Target sequence: MADKVTIDTKALAEACARFGVARLRVFGSVLTDHFDPYTSDIDFLVDFQAGRNDRFADFFGLQDELTRIFGRKIDLVVAESVKNPYFKSSVLRGAEDVYAA

Starting nanobody sequence: EVQLVESGGGLVQAGGSLRLFCAASGFTLDNYVVAWLRQAPGKRREWVAYITSDGSTRYADSVRDRFTISRDNAKNTVSLQMNSLKPEDTAIYFCAAVRDFLKLDSDYPGPPMHWGQGTQVTVSS

Predicted complex (target, then binder):
């Protein structure tokens, strides 16, 4: 990922702390040769910390901050909502951590 | 084509009211959590209010008791009634929709999230 997209790691860590992120991973085309650095979306998989009071506010806030930090459209998937075993298997096999609390 | 479109913005005197609307086309809002966010000049965008797919509502402290969010699934819209407006409420207001991830599997059909383009609200003193 780092050789395709410049990451402001301080801003990323601050956003994740602010919105109660336990773990943030990237998956999908950003990890492949098919990623277009000018047009491709970045797919993120988020685990929120337990006991969050307002997960939709956390989700909207994190979505907005990731868009600002990376300067492009991002797709944010909540890990606990991934129930389909074929999708889960394909996503998790190659996903890379970019933040852990 | 999938869109969220905001409307109802404008110029209003302090203490006045406005009603914003967010209309979805190309998808239905039935299984979406819909939020209003706002961005004041020189500030980061902040959430204002949201309404879940089953109608539960939450408000930021700065707008509590002055703003009311409601949804009309038959018209495929969400609205924000803004009362007792203050100059500090001046901002671009954005509508956003996310699939209700507390109720739905992540592979549920339809777009996972959408943003509108925003509508300007200006409150004069």

The target is a polymerase nucleotidyl transferase domain-containing protein from Actinomycetes. The site centers on a helix displaying target F56, F59 and F60, flanked by charged residues including D54, R55 and D64. The nanobody covers these rings with framework residues and all three binding loops (CDRs), and its CDR3 extends to target S81, K83 and N84.

Numbering is sequential along each chain, not by an antibody scheme. All structures and outcomes here are computed predictions, not measurements. Each mutant is made from the current lead, initially the starting nanobody.

## Mutant 1

How does predicted affinity change with R to K at position 58 and S to Y at position 106?

It rises, and this becomes the current lead. In CDR2, K58 keeps the salt bridge to target D54. In CDR3, Y106 keeps serine's backbone hydrogen bond to target S81 and adds packing against target V77, V82 and F87. Covering that hydrophobic patch plausibly helps, though neither mutation is tested alone.

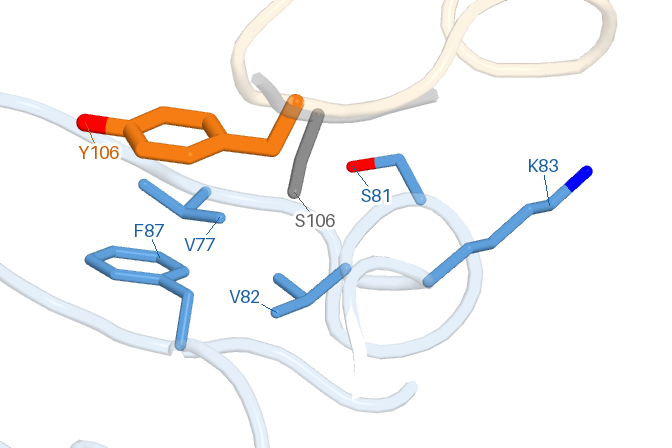
S to Y at position 106 is shown near target V77, S81, V82, K83 and F87, with the old side chain gray, the new orange and target residues blue. In every panel, a dashed line is a polar contact in that particular model; the discussion ignores those that don't recur across predictions.

## Mutant 2

Would V to L at position 33 and T to R at position 52 leave binding unaffected?

No, predicted binding drops sharply, and the current lead stays. Both positions still touch target F56. The longer L33 in CDR1 also reaches target F60, which binder A96 no longer contacts. Two larger side chains may crowd these rings.

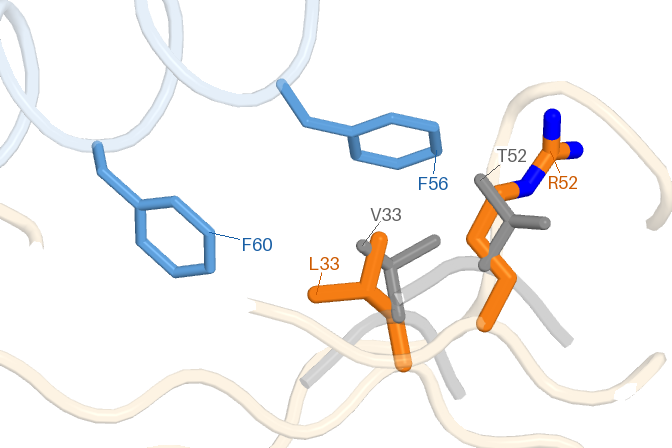
V to L at position 33 and T to R at position 52 appear beside target F56 and F60.

## Mutant 3

How does a mutant with Y to S at position 50 and Y to K at position 106 fare?

It is predicted to fare far worse and is discarded. In the current lead, Y50 in CDR2 rests on target F56, and Y106 covers target V77, V82 and F87. Removing both rings may cost hydrophobic packing, but the mutant cannot be placed reliably, so its contacts are unknown.

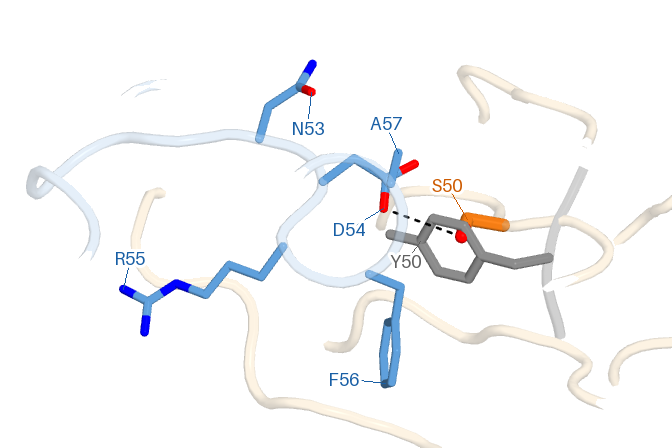
Y to S at position 50 is drawn with target N53 through A57.

## Mutant 4

Are P to T at position 112 and M to A at position 113 together enhancing, neutral or detrimental?

Enhancing, by prediction, and both carry forward. Proline makes no steady contact at this CDR3 position, whereas T112 hydrogen bonds to target D75 and the backbone of target L76. Threonine offers a hydroxyl and a backbone NH, both absent in proline and suited to a strand's polar groups. A113 keeps only target F59 from methionine's contacts with F59, F60 and Q63, so the new bonds may outweigh lost packing.

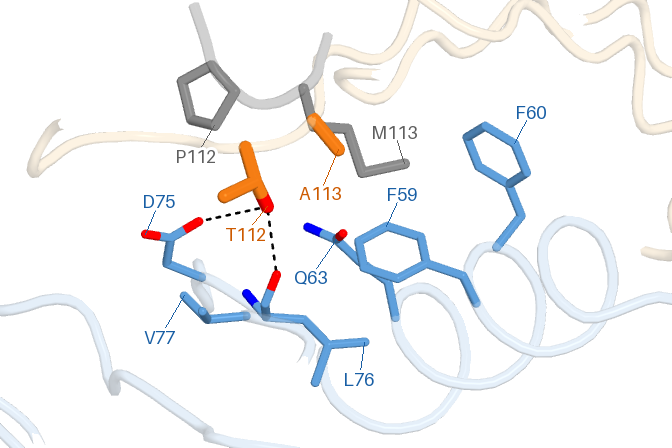
P to T at position 112 and M to A at position 113 appear with target F59, F60, Q63, D75 and L76.

## Mutant 5

How do A to W at position 96 and Y to R at position 106 alter the interaction?

The modeled interaction weakens, and neither is kept. At the base of CDR3, W96 extends alanine's contact with target F60 to Q63 and D64. R106 loses tyrosine's packing and its backbone bond to target S81, only grazing target K83 and N84. That loss, or tryptophan's bulk, could explain the decline.

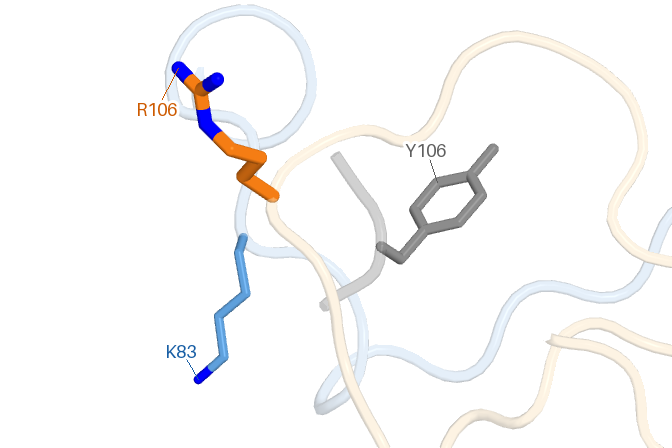
Y to R at position 106 is shown near target K83, with the old binder laid onto the new pose.

## Mutant 6

Is binding preserved with D to G at position 105 and Y to S at position 106?

Yes, predicted binding is essentially preserved, and the current lead stays. G105 gives up packing on target K83. S106 leaves the hydrophobic patch but retains the backbone bond to target S81. Binder Y108 gains contacts with target F27 and D43, which may compensate.

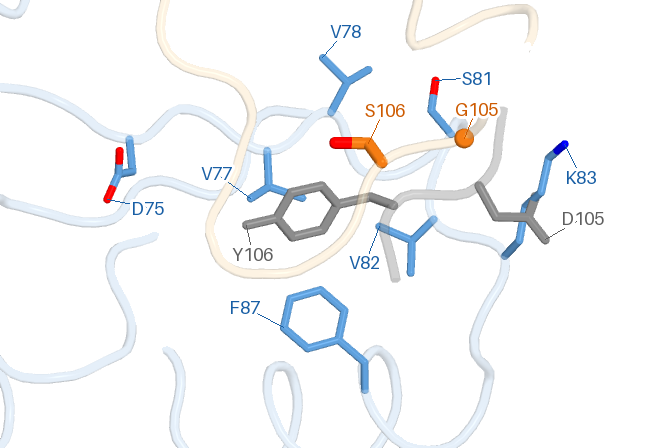
D to G at position 105 and Y to S at position 106 appear with target V77, S81, V82, K83 and F87.

## Mutant 7

What happens to predicted affinity with V to N at position 98 and Y to L at position 106?

It falls steeply, and both are dropped. N98 in CDR3 lies against target F59 and F60 as valine does, but burying a polar amide there is probably costly. L106 keeps only packing on target S81, without the backbone bond, and binder T112 loses its bond to target L76.

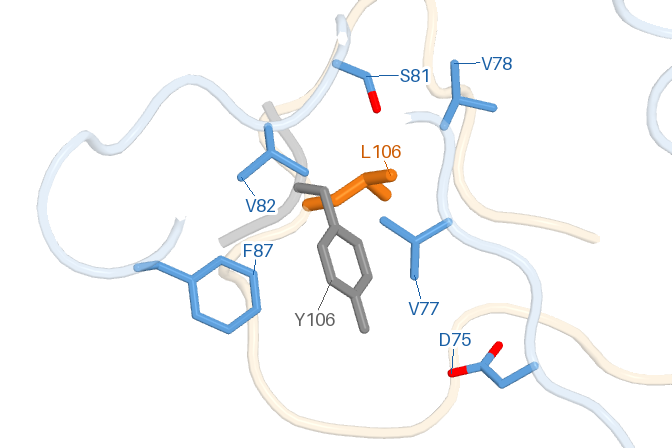
Y to L at position 106 is drawn near target V77, S81, V82 and F87.

## Mutant 8

Is it true that Y to S at position 106 and D to G at position 107 leave binding unaffected?

Yes, predicted binding is about the same, and the current lead stands. S106 hydrogen bonds to target S81, backbone bond included, while position 107 only brushes target N84 and F87 before and after. This second level result with serine suggests that the tyrosine ring is dispensable, at least beside a glycine.

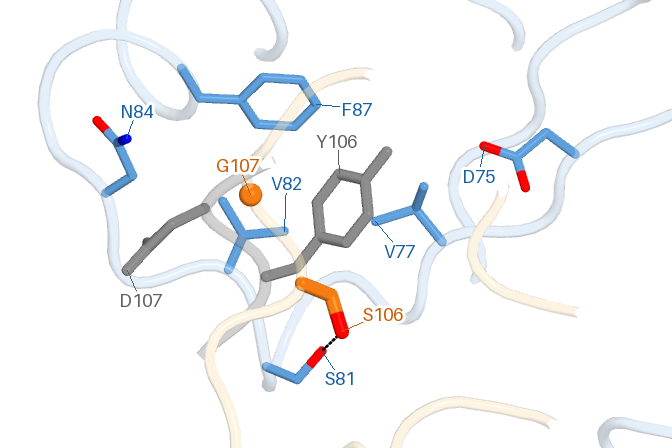
Y to S at position 106 and D to G at position 107 appear with target V77, S81, V82, N84 and F87.

## Mutant 9

How does a mutant with T to F at position 112 and A to E at position 113 compare with the current lead?

It is predicted to do far worse and is set aside. No dependable bound structure emerges to explain why. Phenylalanine lacks threonine's hydroxyl for bonding near target D75 and L76, and glutamate would put a charge where alanine meets target F59.

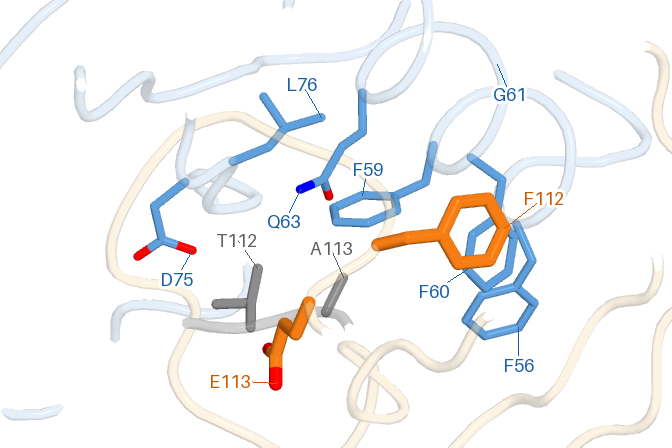
T to F at position 112 and A to E at position 113 are laid onto the earlier design's pose near target F59, F60, Q63, D75 and L76.

## Mutant 10

Do F to I at position 101 and G to N at position 110 count as enhancing, neutral or detrimental?

Strongly detrimental in the prediction, so neither is retained. F101 in CDR3 nestles among target R55, F56, F59 and V78, whereas I101 reaches only target V78 and S81. Position 110 loses just a glancing contact with target D75. Lost aromatic packing is the likelier cause, though it is not isolated.

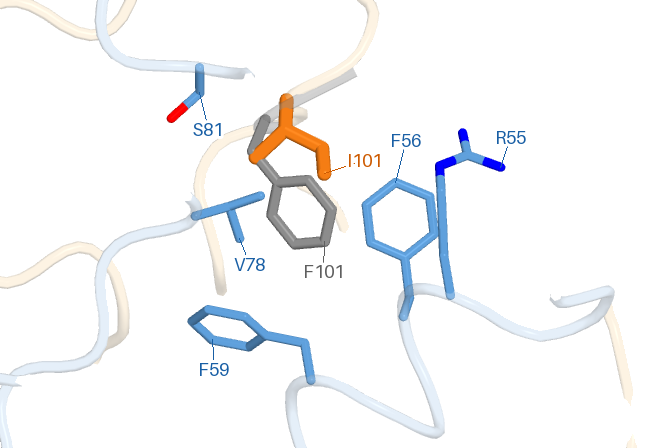
F to I at position 101 is shown with target R55, F56, F59, V78 and S81.

## Mutant 11

What do Y to K at position 50 and Y to F at position 106 do to the interaction?

The predicted interaction is greatly diminished, and the current lead stays. K50 still touches target F56 and gains a salt bridge to target D54, but binder T52 loses F56. F106 holds target S81 yet leaves V77, V82 and F87. The salt bridge apparently cannot offset the lost packing.

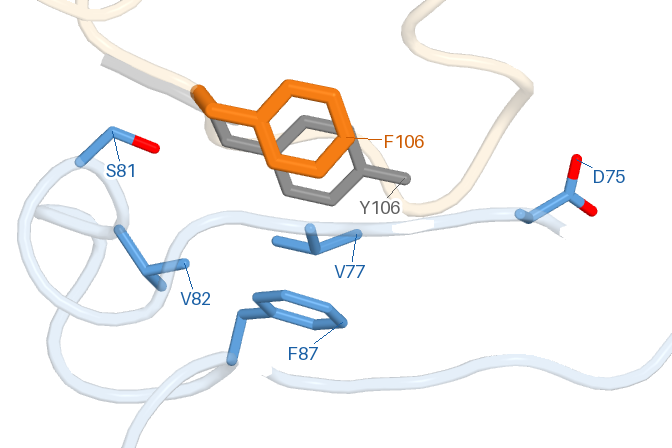
Y to F at position 106 appears beside target D75, V77, S81, V82 and F87.

## Mutant 12

Does binding hold up with L to D at position 102 and Y to R at position 108?

Predicted binding improves, making this the current lead. D102 in CDR3 keeps leucine's contact with target F56 and adds a salt bridge to target R55, despite the like charge of target E80 nearby. R108 only grazes target F87, where tyrosine has no steady contact. The new charge pair is the likelier contributor, though the mutations come together.

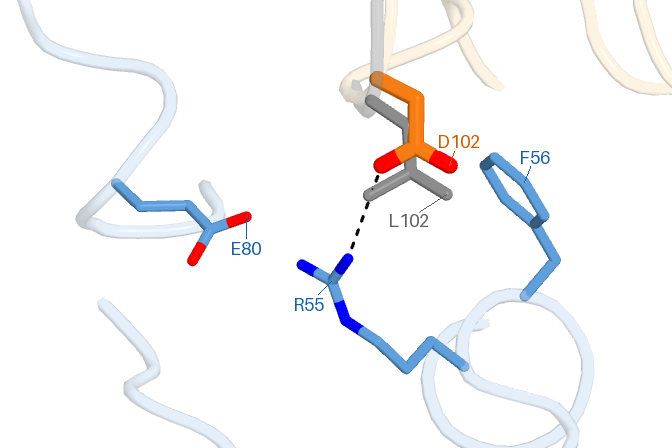
L to D at position 102 is drawn with target R55, F56 and E80.

## Mutant 13

How does predicted affinity respond to V to I at position 98 and R to F at position 108?

It falls a long way, and both are rejected. I98 adds target F56 to valine's contacts with F59 and F60, while F108 loses arginine's faint touch on target F87. Binder Y50, Y106 and P109 lose packing on target A57, S81 and F87, respectively. The extra methyl group may disturb a snug fit, but the contacts do not clearly explain so large a fall.

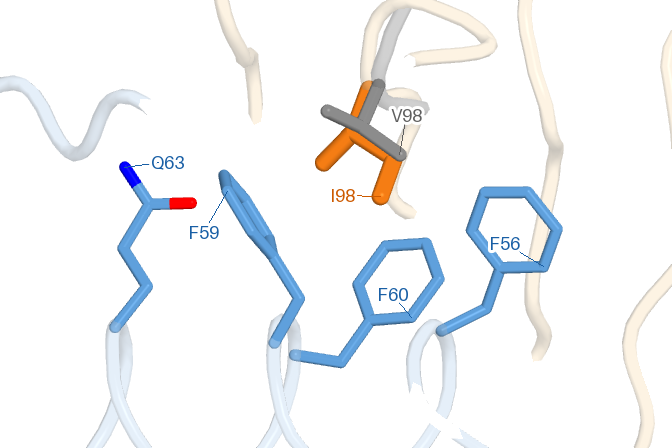
V to I at position 98 appears with target F56, F59, F60 and Q63.

## Mutant 14

Would binding be unchanged by F to Y at position 101 and R to G at position 108?

Yes, predicted binding holds roughly steady, and the current lead remains. Y101 no longer packs against target R55 but keeps F56, F59 and V78, suggesting that either aromatic ring serves. G108, like arginine, only skims target F87.

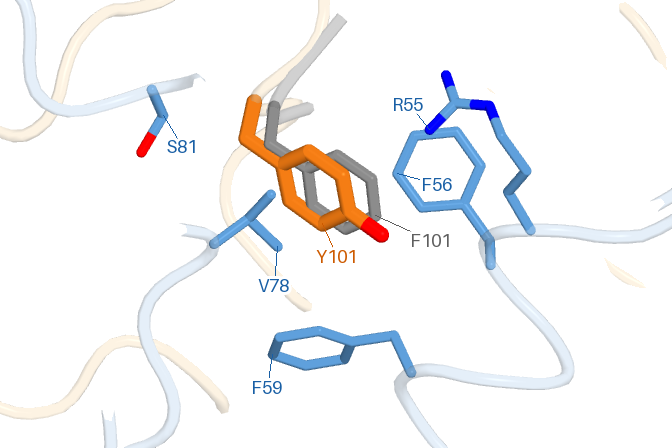
F to Y at position 101 is shown among target R55, F56, F59, V78 and S81.

## Mutant 15

How does a mutant with L to Q at position 104 and T to F at position 112 fare?

It is predicted to fare worse and is not kept. Q104 loses a marginal contact with target S81. F112 trades threonine's hydrogen bond to the backbone of target L76 for packing on target V77. As with mutant 9, this strand may prefer a small polar partner.

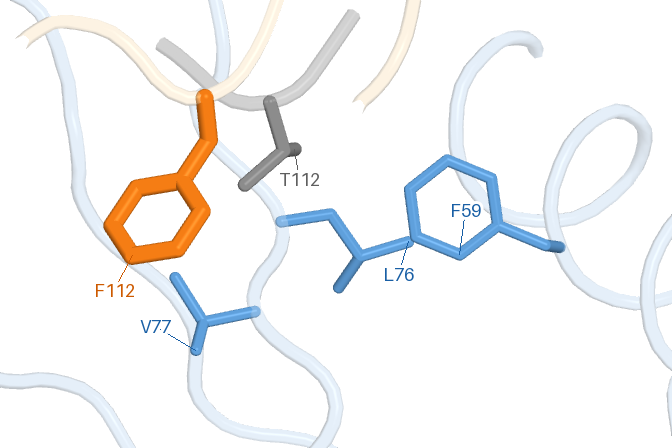
T to F at position 112 appears near target F59, L76 and V77.

## Mutant 16

Is the effect of Y to W at position 50 and K to Y at position 58 enhancing, neutral or detrimental?

Detrimental, as modeled, so the current lead stays. W50 keeps target F56 but loses A57, and binder T52 slips off target F56. Y58 makes no stable contact, giving up lysine's salt bridge to target D54 and hydrogen bond to the backbone of target N53. Either change could loosen CDR2.

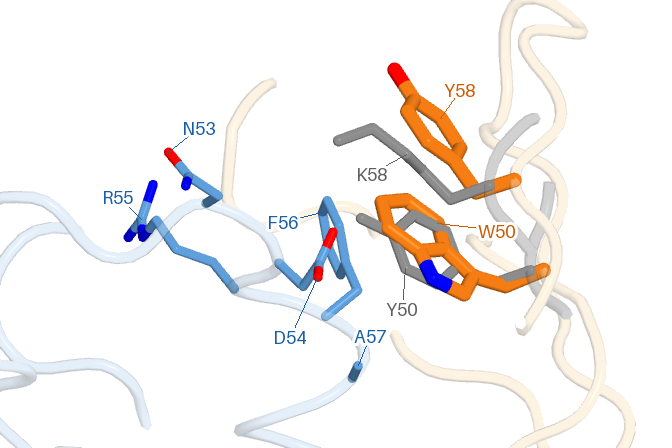
Y to W at position 50 and K to Y at position 58 are drawn with target N53 through A57.

## Mutant 17

How is the interaction altered by D to V at position 102 and Y to M at position 106?

The computed interaction is much weaker, and neither is adopted. V102 still touches target F56 but cannot form the salt bridge with target R55. M106 keeps the backbone bond to target S81 while losing V77, V82 and F87. Both losses may contribute.

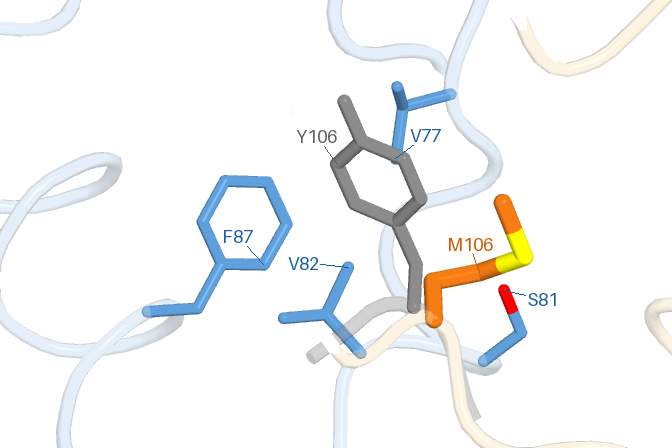
Y to M at position 106 is shown beside target V77, S81, V82 and F87.

## The resulting design

The best design is mutant 12, which also carries the mutations of mutants 1 and 4. It is predicted to bind far better than the starting nanobody, and its interface is modeled with confidence.

Final sequence: EVQLVESGGGLVQAGGSLRLFCAASGFTLDNYVVAWLRQAPGKRREWVAYITSDGSTKYADSVRDRFTISRDNAKNTVSLQMNSLKPEDTAIYFCAAVRDFDKLDYDRPGPTAHWGQGTQVTVSS

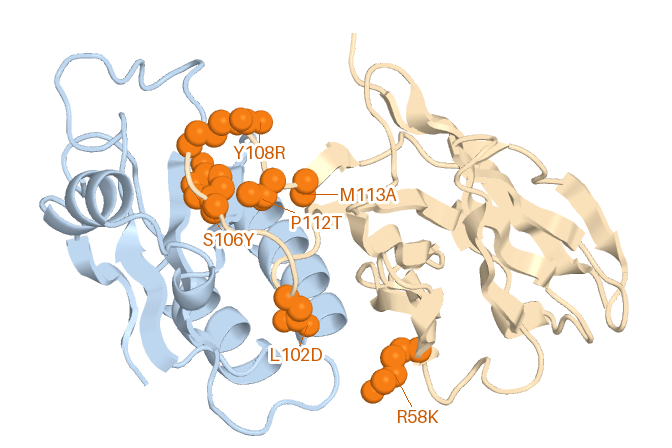
The whole final complex shows the target in pale blue, the binder in pale orange and side chains that differ from the start as orange spheres.

## What this target wants

The predictions favor a close hydrophobic fit over target F56, F59 and F60. The binder supplies it with compact V33, A35, T52, A96 and V98, alongside Y50, W115 and an aromatic F or Y at 101. Around this core they favor polar partners: a positive residue at binder 58 for target D54, aspartate at 102 for target R55, and threonine at 112 for the backbone of target L76. Framework R44 and R45 pair with target E65 and D64 but are never varied.

At binder 106, tyrosine and serine both fit, each with a backbone bond to target S81, although mutants with F or M keep that bond and still do poorly. Binder positions 105, 107 and 108 appear tolerant, each accepting glycine.

The predictions disfavor binders with extra bulk at 33, 52, 96 or 98, a polar residue at 98, S, K or W at 50, no ring at 101, phenylalanine at 112, or an acid at 113. Because every mutant carries two mutations, each of these single-position preferences remains an inference.